Designing an antibody against a Gemella YukD-family protein

The target was a type VII secretion protein of the YukD family, from Gemella: MNTEYIDISLDFRKYIDKVVDIRVPNNMTVKELLKIIVESYGLPLEIKNPSIRVENFNVMLTGFSFLYSSQYVRNGSLLVVEKL

The starting antibody Fv, numbered sequentially along each chain, was: VH: QVQLVESGGGVVRPGRSLRLSCAASGFKLSYFIMNWVRQAPGKGLEWVAYIGFDGKTKYYRDSVKGRFTISRDDSKNTLYLQMNSLRTEDTAVYYCARGFFLSPRYPKGQGVFLVWGLGTTVTVSS VL: DIVMTQSPLSLSVTPGEPASISCRSSQSLVNSKGFNLLDWYLQKPGHSPQLLIYLVSNRFSGVPDRFSGSGSGTEYTLKISRVEAEDVGVYYCMQNLQRSVTFGQGTKLEIK

Backbone model:
Amino acid sequence: MNTEYIDISLDFRKYIDKVVDIRVPNNMTVKELLKIIVESYGLPLEIKNPSIRVENFNVMLTGFSFLYSSQYVRNGSLLVVEKL
Amino acid sequence: QVQLVESGGGVVRPGRSLRLSCAASGFKLSYFIMNWVRQAPGKGLEWVAYIGFDGKTKYYRDSVKGRFTISRDDSKNTLYLQMNSLRTEDTAVYYCARGFFLSPRYPKGQGVFLVWGLGTTVTVSS
Amino acid sequence: DIVMTQSPLSLSVTPGEPASISCRSSQSLVNSKGFNLLDWYLQKPGHSPQLLIYLVSNRFSGVPDRFSGSGSGTEYTLKISRVEAEDVGVYYCMQNLQRSVTFGQGTKLEIK
């Protein structure tokens, strides 16, 4: 199976006025992704028990879900941060 | 928190070998491309080596090719640089740097250096 | 290797005054998709480098808006509209067109 980078957007606007366009490997969990982004961009957020929603499909992923585990998480996906 | 700590630097004579280590904490090394960047005393930054997250894709600056080997052990969360046949011009502070994806506009496998270690000093002198 | 040449190599600036740093590459940094692959880093005294500007003109998170980048092809500029004491350090441009990335020589900015 090819481990490849995917191009996604993370929408934090429920919490801060920030949408992040990024390229990431798909073999990380949602929680790991959010922690990396918060740390990398120095965002004033603490990640505890997060969840995201894949926009346009209303599919929810918990913090333990791997990005590759959802067919709806792919190049061009907008991932809306619902819980931290 | 997120940290990179280099070790293994020292003072050696030309022709000898050193092995640098870069211990990662607060994140899984396996998610990132990694680089070594060096800085000679009073000089600018110089890229040395690159390793992809799969541990197989490797690139070196021409002046170290054949002498240096970059490697990673993701189970130990550690990056390495094996430096053989050291020369006086290899004298520098060596940083490991976490390369990452900031924009899909970069070529695949390339990014910027957001997280840097504190550096370890290598001095090669007679 | 792509050679990156910075000018000036040293600046001494009165606080509140502007500063401008030029970066020239030995070949175009434009890729096949039309993007200019040039980034800027700052190394503050006693610290490791930090990203300031990526892809010519995009300020990284937390970078003040007094920093701006411009340019294309082989010529790029970093400007600081009003220099502050915290801006001291060495500024590097870096080409990111090739995986064998290269830095300029650095421009040391000091407060007068």

Every structure and binding outcome described here was computed rather than measured.

The first variant, heavy-chain Y to I at position 31, was predicted to bind less tightly than the starting template. Tyrosine had rested against target N27, M28 and E32 and hydrogen-bonded to E32. Isoleucine kept only M28, suggesting it was too short to span this patch.

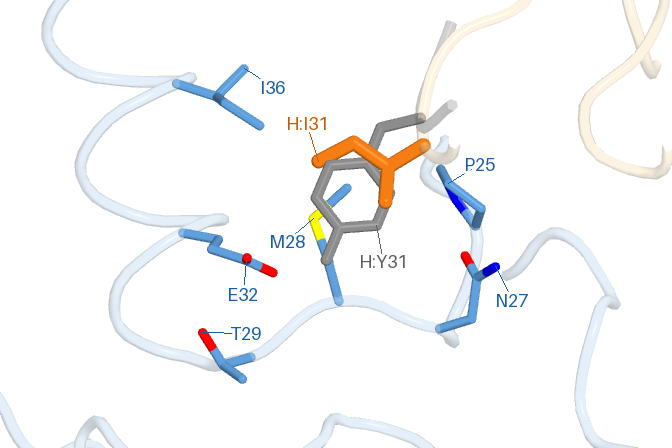
Heavy-chain Y to I at position 31, with the old side chain gray, the new one orange and target residues including N27, M28 and E32 blue. Dashes in these pictures mark polar contacts in a single prediction; the discussion ignores those that don't recur across predictions.

Heavy-chain Y to V at position 31, with F to Y at position 53, seemed to diminish predicted affinity. The original rings had covered target N27, M28 and E32, and T3 and Y5, respectively. The variant could not be placed reliably, so its contacts offered no explanation.

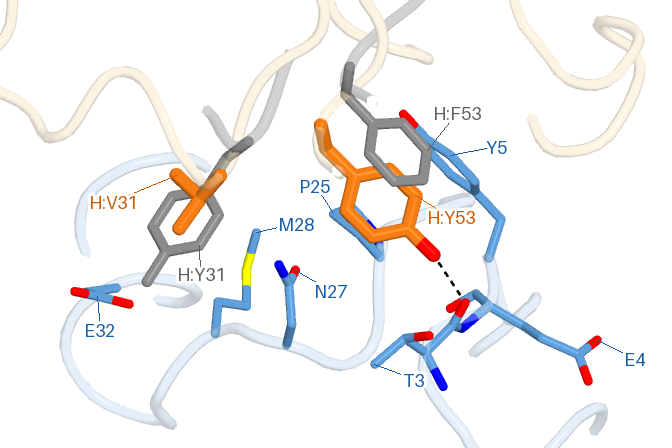
Heavy-chain Y to V at position 31 and F to Y at position 53, with target T3, Y5, N27, M28 and E32.

Heavy-chain F to S at position 100 was likely very detrimental to binding, according to the prediction. The ring had leaned on I36 in the target's helix. The new pose was uncertain, but a small, polar serine would be a poor substitute in that hydrophobic contact.

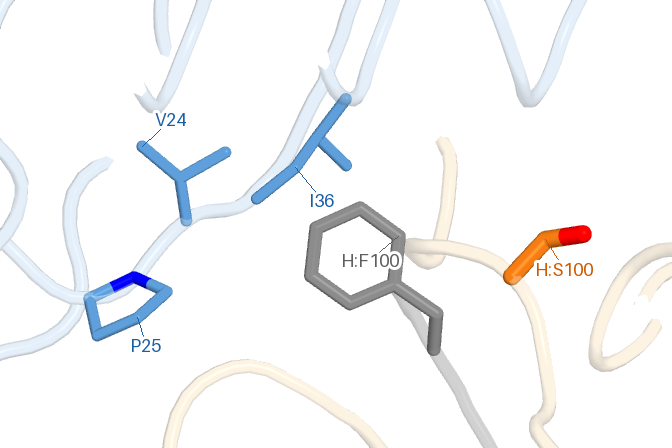
Heavy-chain F to S at position 100, with target V24, P25 and I36.

Heavy-chain Y to H at position 106 left modelled binding about as strong, and the template was unchanged. A backbone hydrogen bond to target R23 gave way to a glancing contact, perhaps offset by new packing elsewhere on target D21, I22 and P25.

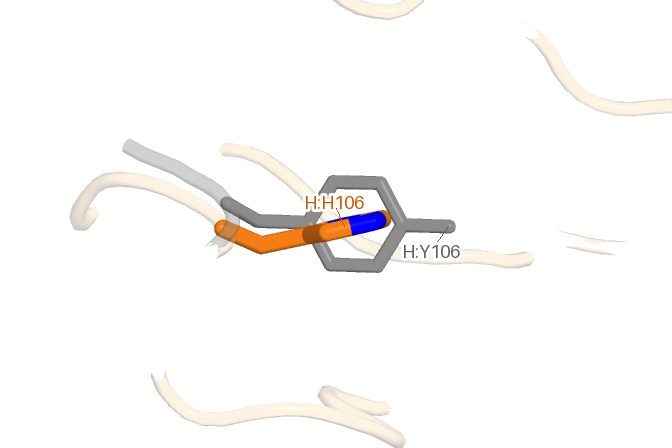
Heavy-chain Y to H at position 106, with no target residue close enough to draw.

Heavy-chain R to K at position 98, with P to V at position 107, appeared to lower computed affinity. Arginine had formed a salt bridge with target E39 and a hydrogen bond to S40, while proline had grazed target R23. Lysine preserved the charge, but without a trustworthy pose the cause remained unclear.

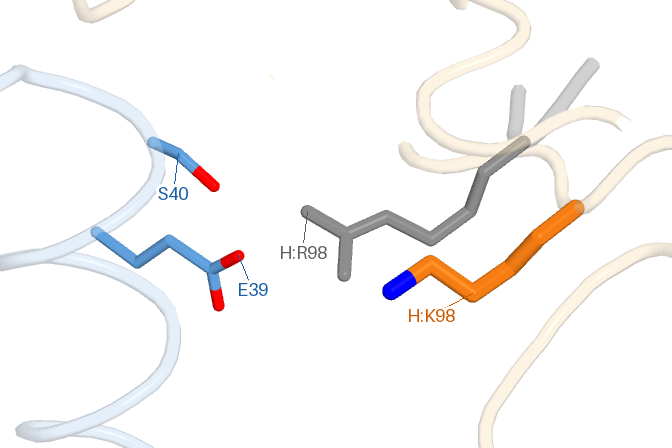
Heavy-chain R to K at position 98, with target E39 and S40.

Heavy-chain Y to F at position 31 was predicted to benefit binding, and this variant became the template. Removing the hydroxyl cost the hydrogen bond to target E32, yet the ring still covered N27, M28 and E32 and now reached I36. Heavy-chain L102 also gained a backbone hydrogen bond to target Y41. Aromatic packing apparently mattered more here than the hydroxyl.

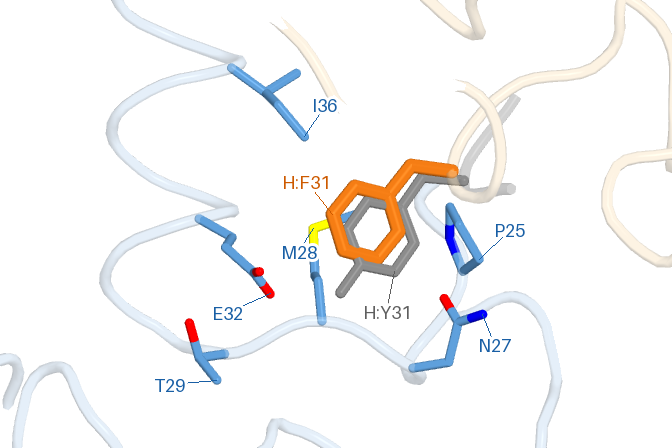
Heavy-chain Y to F at position 31, with target N27, M28, E32 and I36.

Heavy-chain S to T at position 30, with F to L at position 32, made predicted binding far weaker. Serine had lacked a stable partner, whereas phenylalanine had pressed against target I36. Losing that ring was a plausible cause, though the swaps came together and no dependable pose emerged.

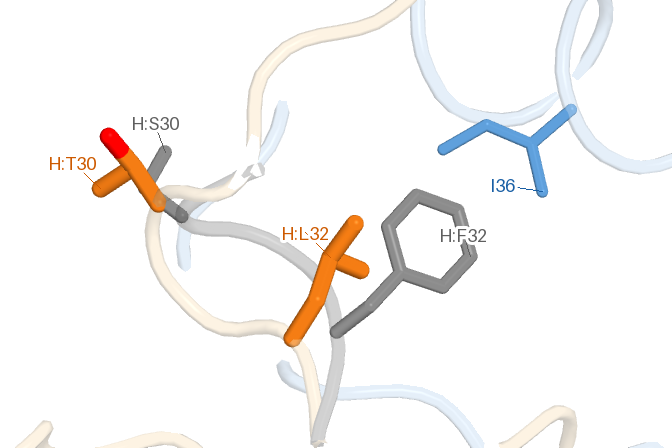
Heavy-chain S to T at position 30 and F to L at position 32, laid onto the earlier design's pose beside target I36.

Heavy-chain I to D at position 33, with light-chain V to A at position 56, seemed to enhance modelled affinity, and both entered the template. Isoleucine had only brushed target Y5, whereas aspartate, a good acceptor for a tyrosine hydroxyl, hydrogen-bonded to it. Heavy-chain S30 gained a backbone hydrogen bond to target N27. Neither light-chain residue engaged the target consistently, making aspartate the likelier contributor, although it was not introduced alone.

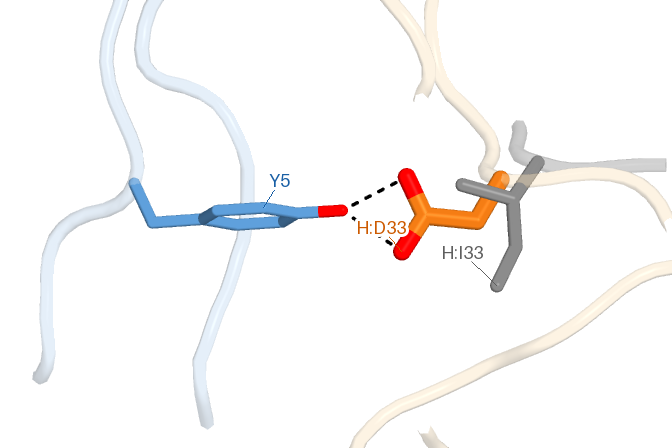
Heavy-chain I to D at position 33, with target Y5.

Heavy-chain S to T at position 30, with F to S at position 31, was computed to be highly detrimental to binding. Threonine retained the backbone bond to target N27. Serine merely skimmed target P25, N27 and M28, where the ring had packed as far as E32 and I36, again suggesting a need for bulk.

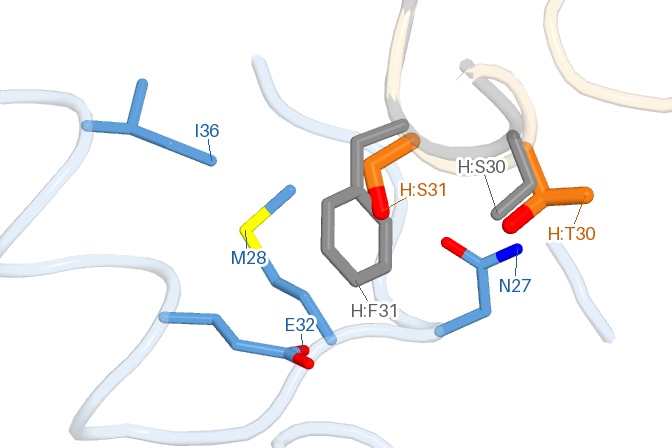
Heavy-chain S to T at position 30 and F to S at position 31, with target N27, M28, E32 and I36.

Heavy-chain D to Y at position 33 was expected to make the antibody a much weaker binder. The hydrogen bond to target Y5 vanished, and the bulkier tyrosine found no lasting contact. Heavy-chain S30 and P104 also lost their contacts with target N27 and D21, respectively. This supported a role for a short hydrogen-bond acceptor here.

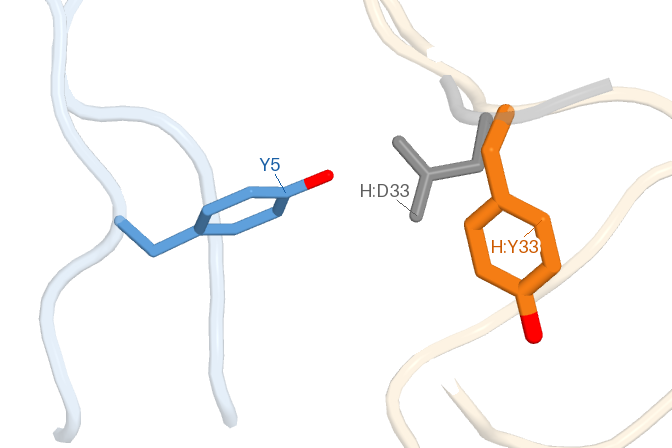
Heavy-chain D to Y at position 33, with target Y5.

Heavy-chain F to Y at position 31, with P to N at position 104, seemed to reduce predicted affinity. Tyrosine regained its hydrogen bond to target E32 but gave up I36, undoing the earlier favorable trade. Asparagine kept proline's packing against target D7 and backbone bond to R23, but lost D21. Either loss could have contributed.

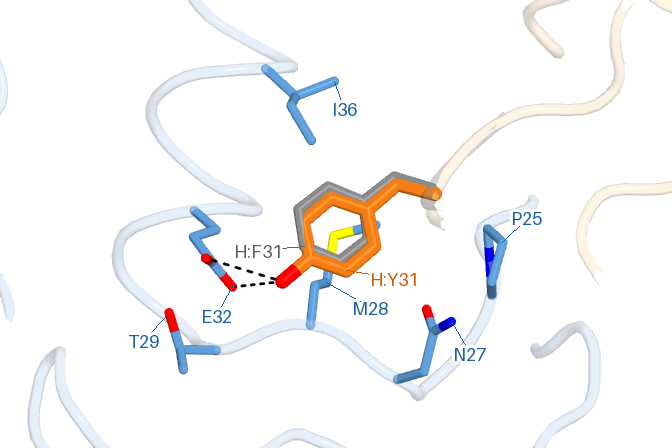
Heavy-chain F to Y at position 31, with target N27, M28, E32 and I36.

Heavy-chain R to Y at position 98, with L to D at position 114, was predicted to harm binding severely. Arginine's salt bridge with target E39 disappeared, as did leucine's faint contact with target S40, and heavy-chain V2 no longer packed against target E39. Removing a positive charge and adding a negative one probably suited this acidic spot poorly.

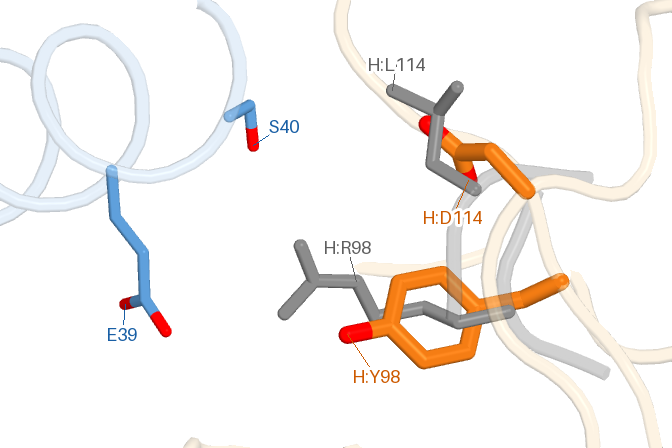
Heavy-chain R to Y at position 98 and L to D at position 114, with target E39 and S40.

Heavy-chain P to R at position 104, with Y to R at position 106, left modelled binding weaker. Heavy-chain R104 gained a salt bridge with target D21 and a hydrogen bond to S9, but lost the backbone bond to target R23; heavy-chain R106 kept its own. Proline's rigidity may have been worth more than the new bonds, or the added charges may have sat badly near target R23.

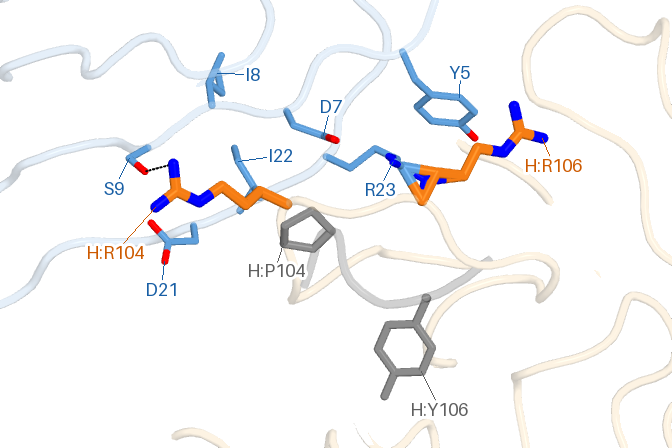
Heavy-chain P to R at position 104 and Y to R at position 106, with target D7, S9, D21 and R23.

Heavy-chain K to E at position 28, with V to N at position 115, appeared to cut computed affinity sharply. Lysine had formed a salt bridge with target E32, and valine had lightly touched target E39. Neither replacement held a contact. The charge reversal plausibly turned attraction into repulsion, though its effect was not isolated.

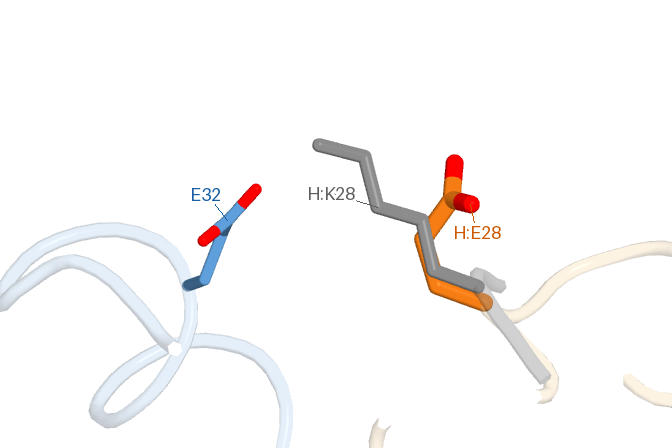
Heavy-chain K to E at position 28, with target E32.

Heavy-chain Y to F at position 106, with L to I at position 114, was likely detrimental to binding, as modelled. The backbone bond to target R23 and the marginal contact with target S40 both persisted, so the contacts did not explain the decline.

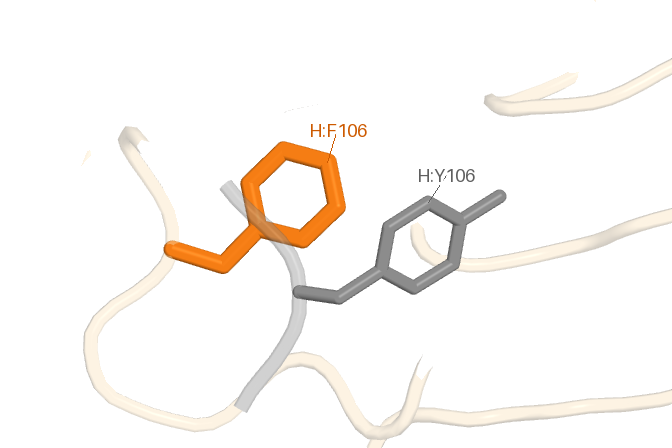
Heavy-chain Y to F at position 106, with the old binder laid onto the new pose and no target residue close enough to draw.

Light-chain R to T at position 99 gave about equally strong predicted binding and was not kept. Neither residue had a regular partner on the target, and a new backbone-to-backbone hydrogen bond between heavy-chain F101 and target R23 brought no clear gain.

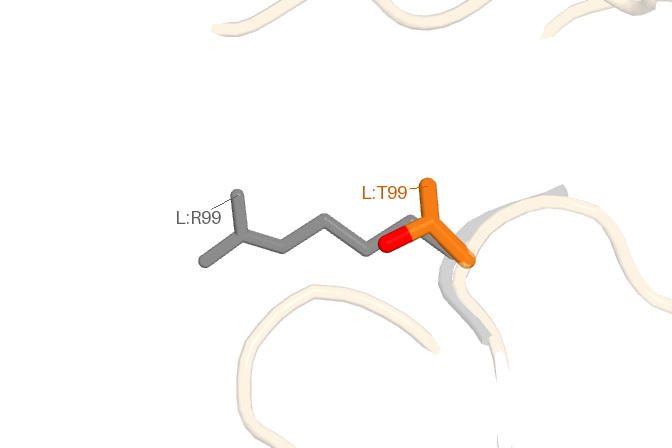
Light-chain R to T at position 99, with no target residue close enough to draw.

Heavy-chain Y to K at position 50, with F to W at position 101, seemed to raise predicted affinity, and both were kept. The swap to lysine gave up only a slight contact with target Y5. Phenylalanine had lain against target Y5 and R23, whereas tryptophan spread across target I22, R23, V24, P25, M28, L33, I36 and I37. Its larger ring system probably filled a mostly hydrophobic space between strand and helix, though neither swap was tested alone. Heavy-chain P104 also gained packing against target R23, and light-chain F60 against target Y41.

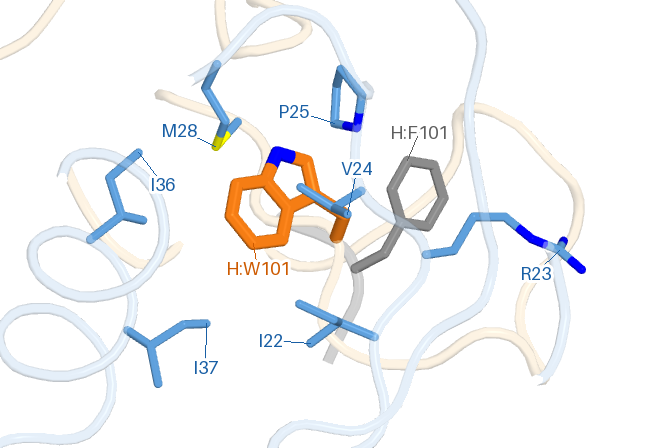
Heavy-chain F to W at position 101, with target I22, R23, V24, P25, M28, I36 and I37.

The best design carried heavy-chain F31, D33, K50 and W101 and light-chain A56. It had a confidently modelled interface and was predicted to bind far better than the start: VH: QVQLVESGGGVVRPGRSLRLSCAASGFKLSFFDMNWVRQAPGKGLEWVAKIGFDGKTKYYRDSVKGRFTISRDDSKNTLYLQMNSLRTEDTAVYYCARGFWLSPRYPKGQGVFLVWGLGTTVTVSS VL: DIVMTQSPLSLSVTPGEPASISCRSSQSLVNSKGFNLLDWYLQKPGHSPQLLIYLASNRFSGVPDRFSGSGSGTEYTLKISRVEAEDVGVYYCMQNLQRSVTFGQGTKLEIK

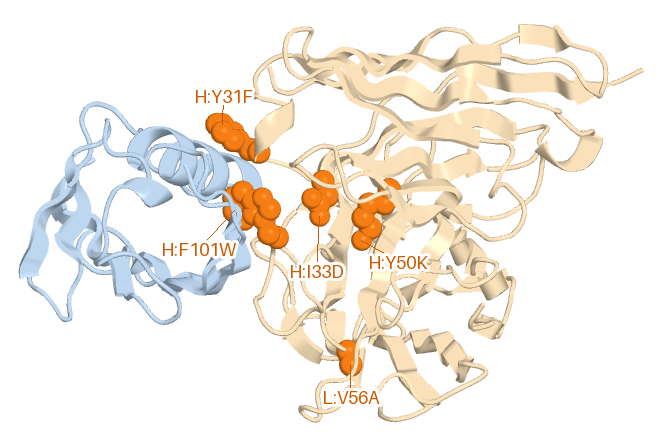
The final complex, with the target pale blue, the binder pale orange and side chains that differ from the start as orange spheres.

The predictions favored aromatic side chains across the target's helix and neighboring strand: phenylalanine at heavy-chain positions 31, 32 and 100, and tryptophan at 101. In the best design, heavy-chain F100 and L102 and light-chain F60 and S61 gathered around target Y41, while heavy-chain F53 covered target T3 to Y5 and P25.

Around that core, they favored a positive heavy-chain K28 facing target E32, a short acceptor, heavy-chain D33, facing target Y5, and heavy-chain P104 and Y106 making backbone bonds to target R23. Heavy-chain R98 also seemed worth keeping, although its salt bridge with target E39 was not among the best design's contacts. The predictions argued against shrinking the core rings, placing acids near target E32 or E39, putting a bulky ring at heavy-chain position 33, or crowding arginines around target R23.